User: The target is ribosomal silencing factor RsfS from Saprospirales: MFESLSFNETIVESIREIKGKDIVLIDLRELHDRPTEFFIICSGDSHTQIKAIAENIHRRVKEFREELPYAVEGKEQSKWILMDYFSTVVHVFHPESREFYELEELWSDGRVKEYENED

The starting nanobody, numbered sequentially along its chain, is: QVQLVESGGGLVQAGDSLRLSCAASGRTFIFKGRGWFRQALGKEREFVAVIDWLGTNTYYTDSVKGRFTISRDNAKNTVYLQMNSLKPEDTAVYYCARLKDLPLEGIESPEQYDYWGQGTQVTVSS

Here is the predicted structure of the unmutated complex.
Amino acid sequence: MFESLSFNETIVESIREIKGKDIVLIDLRELHDRPTEFFIICSGDSHTQIKAIAENIHRRVKEFREELPYAVEGKEQSKWILMDYFSTVVHVFHPESREFYELEELWSDGRVKEYENED
Amino acid sequence: QVQLVESGGGLVQAGDSLRLSCAASGRTFIFKGRGWFRQALGKEREFVAVIDWLGTNTYYTDSVKGRFTISRDNAKNTVYLQMNSLKPEDTAVYYCARLKDLPLEGIESPEQYDYWGQGTQVTVSS
């Protein structure tokens, strides 16, 4: 499965594998003020799940795309983990943090793709 | 080499305005909060203002609320401090700093910041 996935699809499937929820991709490439080309945003229900999602992303992207992140921030508190892959920045949120920061509203001028949650 | 560079300080009269700039070199500054501290002669460095990387959450110390505005331009990797209605008690060296963590927590404590600029002098005469 992973072998045929694009870079962003590899990240999305890595989130799904750990049962990450509410996965959104925001395509920022048409925005002048863009901090990067893509955001991938998801939620985990606990600090442990948020860490596990981030760890699985790191493992699968390294394994199938041979890429390492430029930076990983927020692992210590695990309320919001940011993984910077240069053209794609991944955000793994606790739901309270996601609601507070409103990233999706701030960047709503981007092209949004929502992924269905798995049962 | 990653660094923070403050500019825009100077000597002004009470009631004047100044705008300080904090330019960063390095991608990781884009995704972290940035704050301003100040240190008057013979005093401890004190918190002034902080802005998160999104530019939407800001906090100010009470003595500057309504007079100072923090903002950021991520395309230039620069944070600004607009200082209006300056008072002699605003006289200090102003330091820019990067917050260690993504959430705005513990923001008044200097130990929550991991990179510091060299400082820029602001002097407000009566």

Advisor: Every structure and effect described here comes from computer prediction rather than measurement.

User: Claim: the R27M variant and the starting design are predicted to bind about equally. True or false?

Advisor: False; predicted binding is far worse. R27, in CDR1, lies against the target's Y70, D84 and F86, forming a salt bridge with D84 and a hydrogen bond to the F86 backbone. Methionine can make neither bond, which may be why no reliable pose emerges.

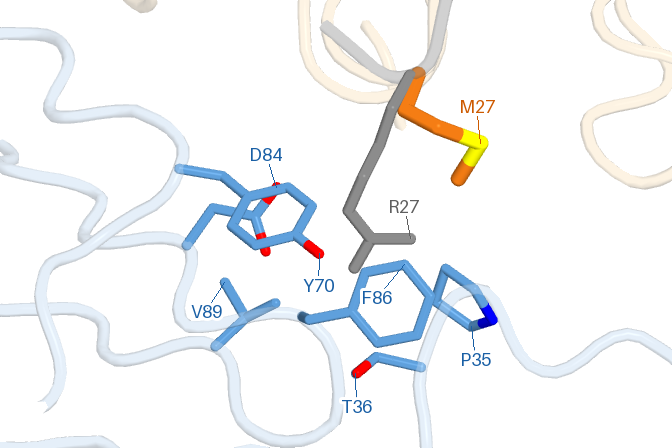
R27M overlaid on the earlier pose near target Y70, D84 and F86, with the old side chain gray, the new orange and target residues blue. Throughout, dashed lines are the polar contacts of just the one model drawn; a bond that most other predictions lack is treated as absent in the text.

User: Quick question: do L54V and N57S together improve predicted binding?

Advisor: No, it gets worse. In CDR2, L54 rests on the target's Y101, L103 and L106, while N57 grazes F100 and Y101. The variant's placement is uncertain, and neither shortened side chain can be blamed individually.

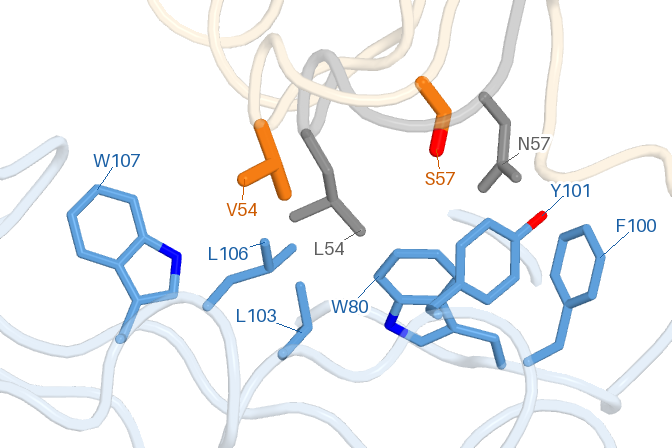
L54V and N57S near target F100, Y101, L103 and L106.

User: Would the modelled binding be better or worse after W53L?

Advisor: Worse. W53, in CDR2, spans the target's F39, W80, H91 and L103. Leucine probably cannot cover that largely aromatic patch, though its own contacts are unresolved.

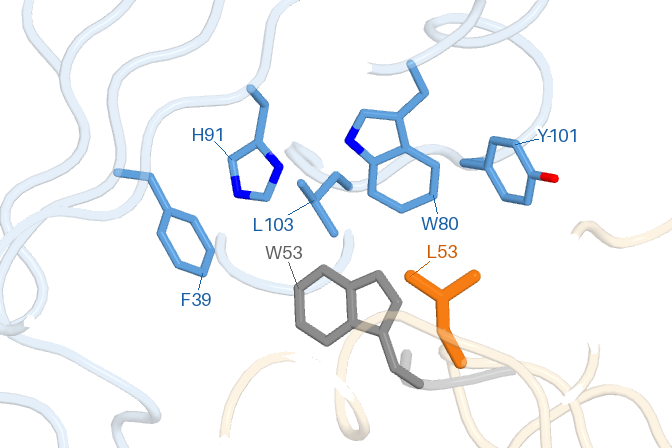
W53L near target F39, W80, H91 and L103.

User: Does F31L with K32H strengthen predicted binding?

Advisor: No, it becomes far weaker, without a dependable pose. In CDR1, F31 sits on the target's nonpolar P35, L82 and V89, and K32 forms a salt bridge with its E73. Losing either the ring or the charge could matter.

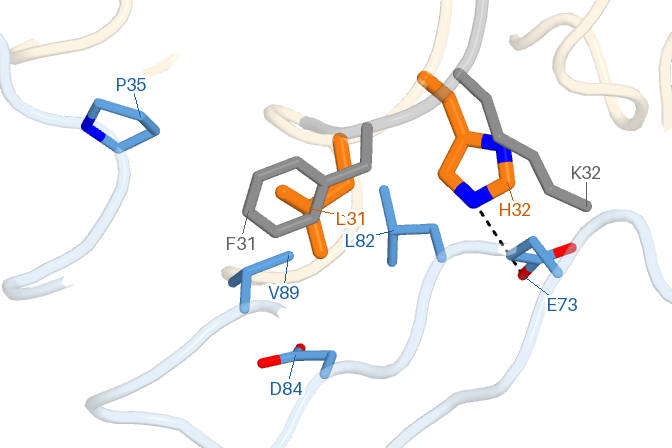
F31L and K32H near target P35, E73, L82 and V89.

User: Is the variant with R27H and F31L predicted to bind more strongly?

Advisor: No, far more weakly, and it docks unconvincingly. Histidine is shorter than arginine and mostly neutral, so it plausibly loses the salt bridge to target D84, while leucine offers target L82 less surface.

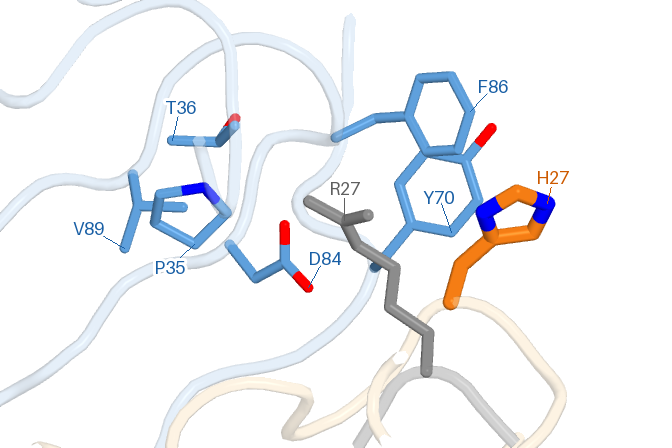
R27H near target Y70, D84 and F86.

User: Claim: L54M with L104E leaves predicted binding about the same. True or false?

Advisor: False; it is far worse. Binder L104, in CDR3, only brushes target Y101, but glutamate would bring charge near the hydrophobic patch that L54 occupies. With two changes and no trustworthy pose, the cause stays open.

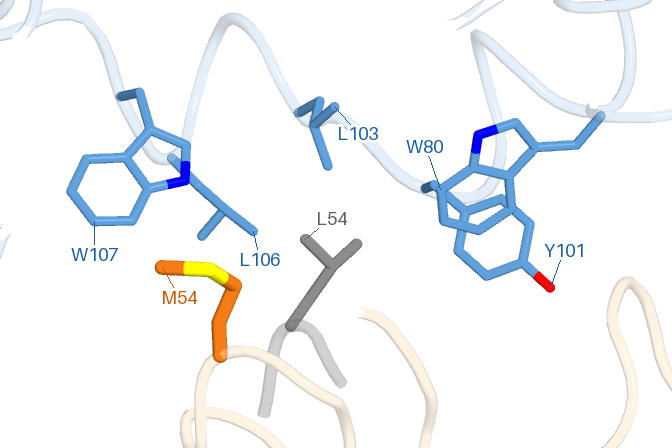
L54M near target Y101, L103 and L106.

User: Quick question: does L102Y make the modelled binding better?

Advisor: No, worse. L102, in CDR3, nestles against the target's E73, W80 and L82. Tyrosine may be too bulky there, although the model cannot place the variant with confidence.

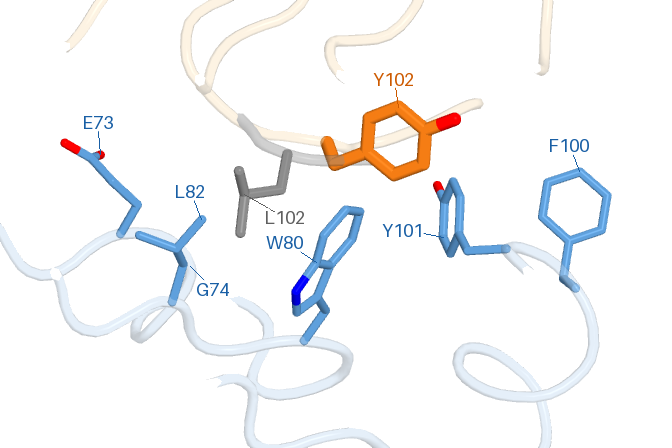
L102Y overlaid on the earlier pose near target E73, W80 and L82.

User: Would predicted binding be better or worse after F31I and E105W?

Advisor: Far worse, with no clear pose. The pair removes both the ring on target P35, L82 and V89 and the salt bridge from CDR3's E105 to target K79. Either loss could contribute.

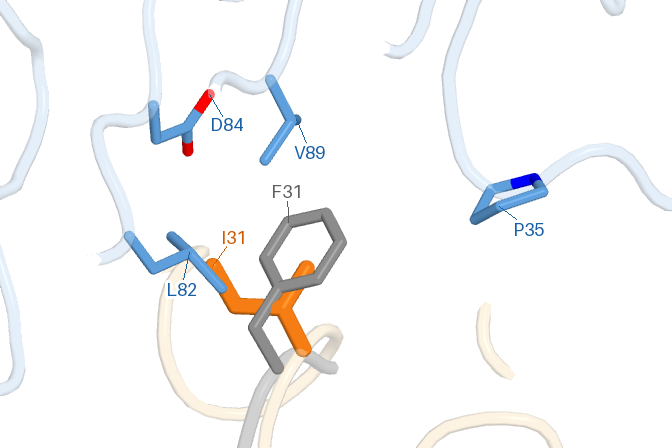
F31I near target P35, L82 and V89.

User: Does F31A with P103M strengthen computed binding?

Advisor: No, it weakens, and the pose is doubtful. Alanine likely leaves F31's nonpolar patch uncovered. Binder P103, in CDR3, has only glancing contact with target Q77 and Y101, and methionine's share in the result is unknown.

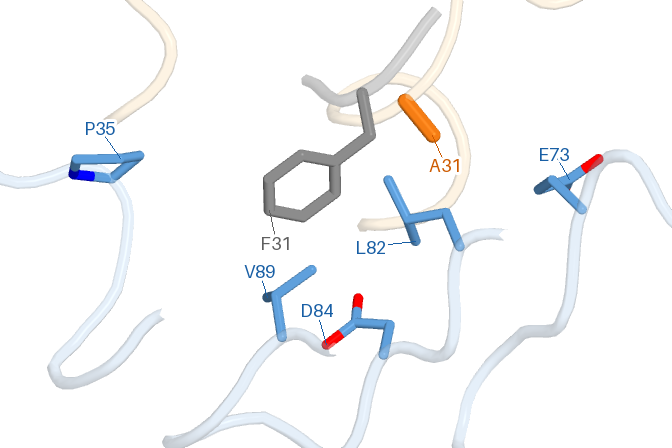
F31A near target P35, L82 and V89.

User: Is the variant with N57R and L99N predicted to bind more strongly?

Advisor: No, it appears comparable, so it is not kept. R57 leans on target F100 and hydrogen-bonds to its backbone, and binder P103 settles onto target Y101. However, W53 loses target L103 and L54 loses target Y101, perhaps cancelling the gains. CDR3 position 99 makes no lasting contact either way.

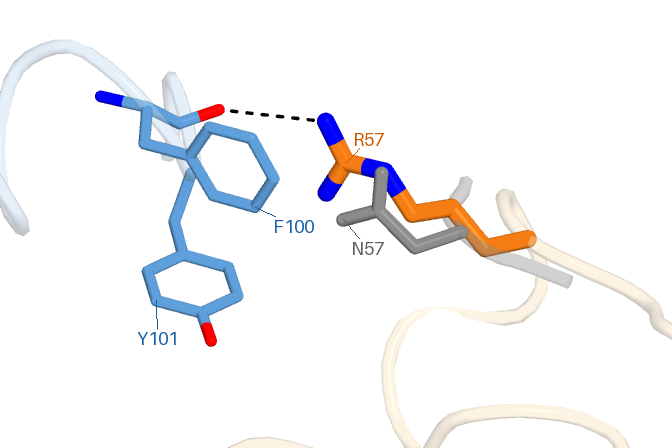
N57R near target F100 and Y101.

User: Claim: F31L with K32D leaves predicted binding about equal. True or false?

Advisor: False; it is far worse, and no reliable complex forms in the model. Aspartate would face the target's like-charged E73 where lysine made a salt bridge, but F31's ring is gone too.

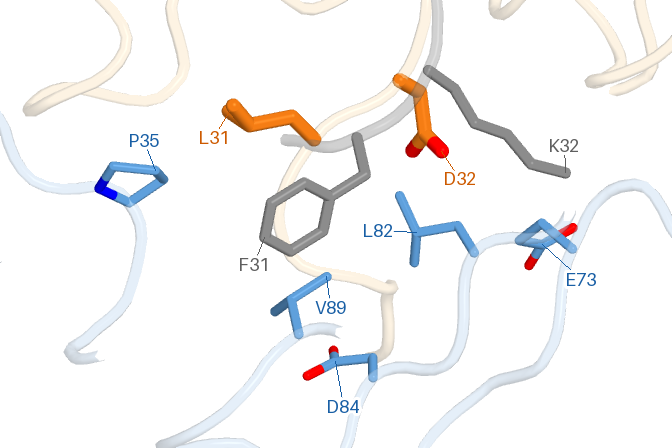
F31L and K32D overlaid on the earlier pose near target E73, L82 and V89.

User: Quick question: do R27L and F31H improve predicted binding?

Advisor: No, it falls sharply, leaving the pose uncertain. Leucine cannot pair with target D84, and histidine puts a polar ring where the target offers nonpolar P35, L82 and V89. Both seem poor matches.

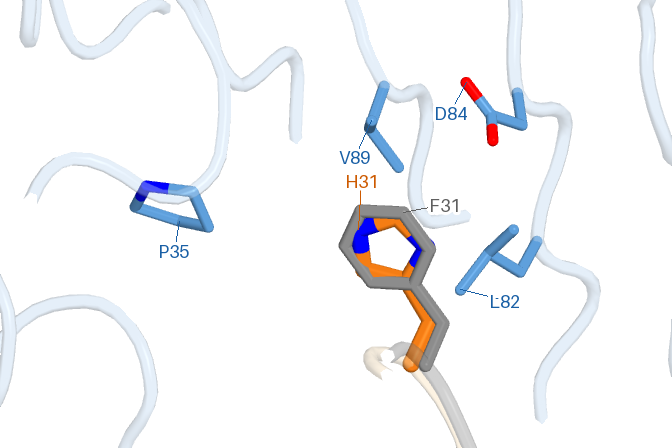
F31H near target P35, L82 and V89.

User: Would the modelled binding be better or worse after E105L?

Advisor: Far worse, with no settled pose. Leucine cannot replace the salt bridge to target K79, and this single change suggests that the charge pair matters greatly.

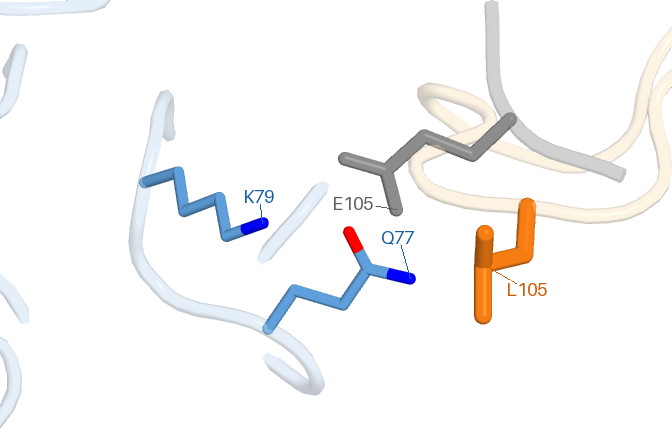
E105L overlaid on the earlier pose near target Q77 and K79.

User: Does E105D strengthen predicted binding?

Advisor: No, it gets weaker, though less so than with leucine. Aspartate keeps the charge but is one carbon shorter, so it may struggle to reach target K79. The pose is too uncertain to confirm that.

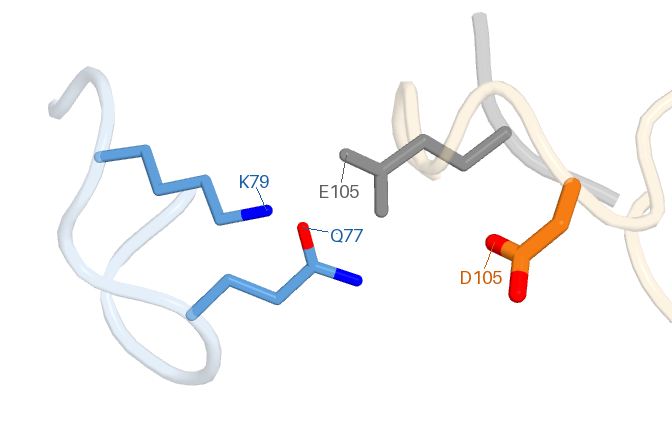
E105D overlaid on the earlier pose near target Q77 and K79.

User: Is the L54P variant predicted to bind more strongly?

Advisor: Yes, and it becomes the working design. Leucine touches the target's Y101, L103 and L106, whereas proline keeps only L103, so contacts do not explain the gain. Proline may steady CDR2 by restricting its backbone, as valine and methionine would not.

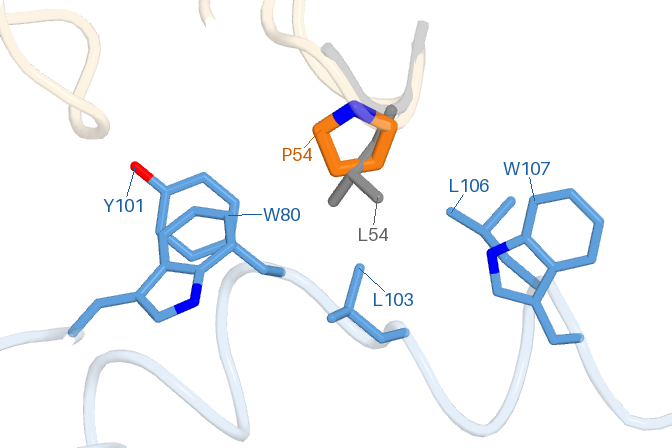
L54P near target Y101, L103 and L106.

User: Claim: adding L102P and P103A leaves the working design's predicted binding about the same. True or false?

Advisor: False; it is far better, and both changes stay. P102 keeps the target's E73 and W80 and trades L82 for G74, while A103 makes firmer contact with target Y101. Binder L104 gains a backbone hydrogen bond to Y101, and E105 now also lies against target K79. Shifting the proline may reshape CDR3 to fit, but neither change earns the credit alone.

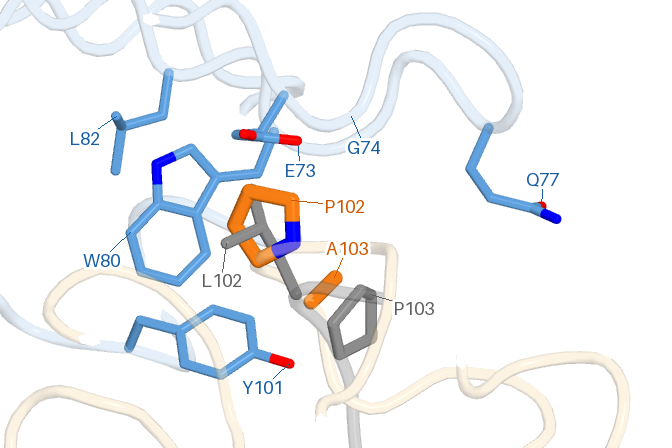
L102P and P103A near target E73, G74, W80 and Y101.

User: Quick question: do D101N and A103L improve predicted binding?

Advisor: No, it is far worse, so both are dropped. The new leucine reaches the target's Q77, K79 and W80 as well as Y101, and binder D52 gains Y101. Yet binder position 101 goes from resting on target Q77 to skimming it and G74, and T56 loses target L106. Leucine may crowd the loop, or the lost charge may matter.

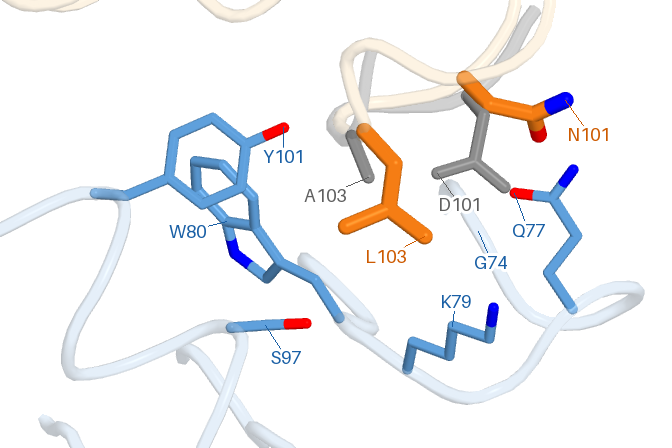
D101N and A103L near target Q77, K79, W80 and Y101.

User: Would predicted binding be better or worse after K32H and Y59I?

Advisor: Better, and both join the working design. H32 stays against target E73, with a hydrogen bond replacing the salt bridge. Y59, in CDR2, grazes target F100, while I59 has no lasting contact. Binder T28 exchanges packing on target Y70 for hydrogen bonds, one involving backbone. The changes cannot be separated, but histidine's tolerance here suggests that F31L drives the earlier loss with F31L and K32H.

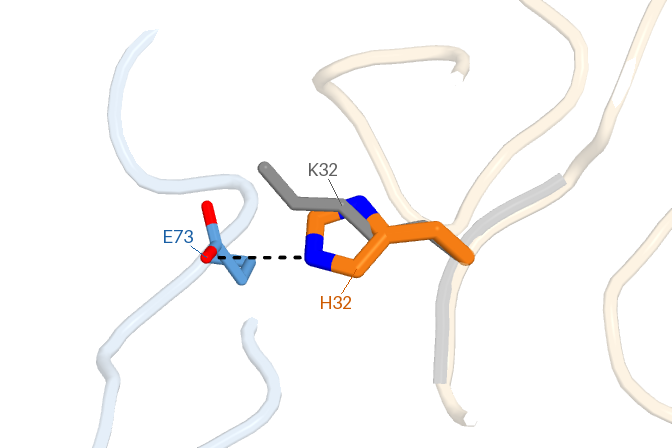
K32H beside target E73.

User: Which design comes out best, and what does this target want?

Advisor: The best carries K32H, L54P, Y59I, L102P and P103A, with a confidently modelled interface and far better predicted binding than the start: QVQLVESGGGLVQAGDSLRLSCAASGRTFIFHGRGWFRQALGKEREFVAVIDWPGTNTIYTDSVKGRFTISRDNAKNTVYLQMNSLKPEDTAVYYCARLKDPALEGIESPEQYDYWGQGTQVTVSS

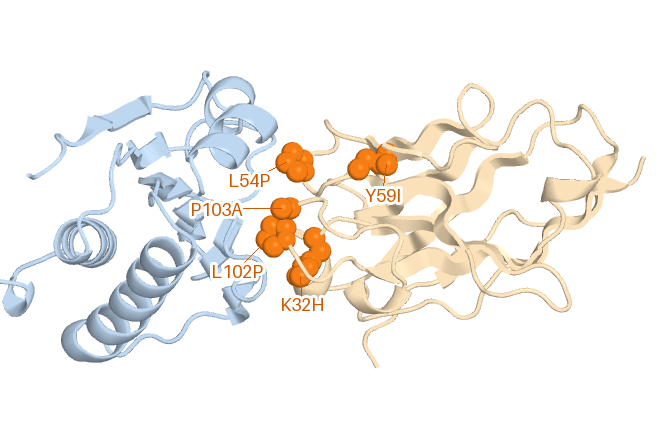
The final complex, with the target pale blue, the binder pale orange and changed side chains as orange spheres.

The predictions favor long, charged side chains at two binder positions: R27 for target D84, and E105 for target K79. They favor the large rings of W53 on target F39, W80 and L103, and of F31 on target P35, L82 and V89, although F31 is never changed alone. Target E73 accepts a hydrogen-bonding histidine at binder position 32.

Elsewhere, compact side chains are favored: proline at binder position 54, finally resting on target L106, and proline followed by alanine at 102 and 103, against target W80 and Y101. The predictions argue against neutralizing 27, neutralizing or shortening 105, shrinking the rings, or adding bulk at 102 and possibly 103.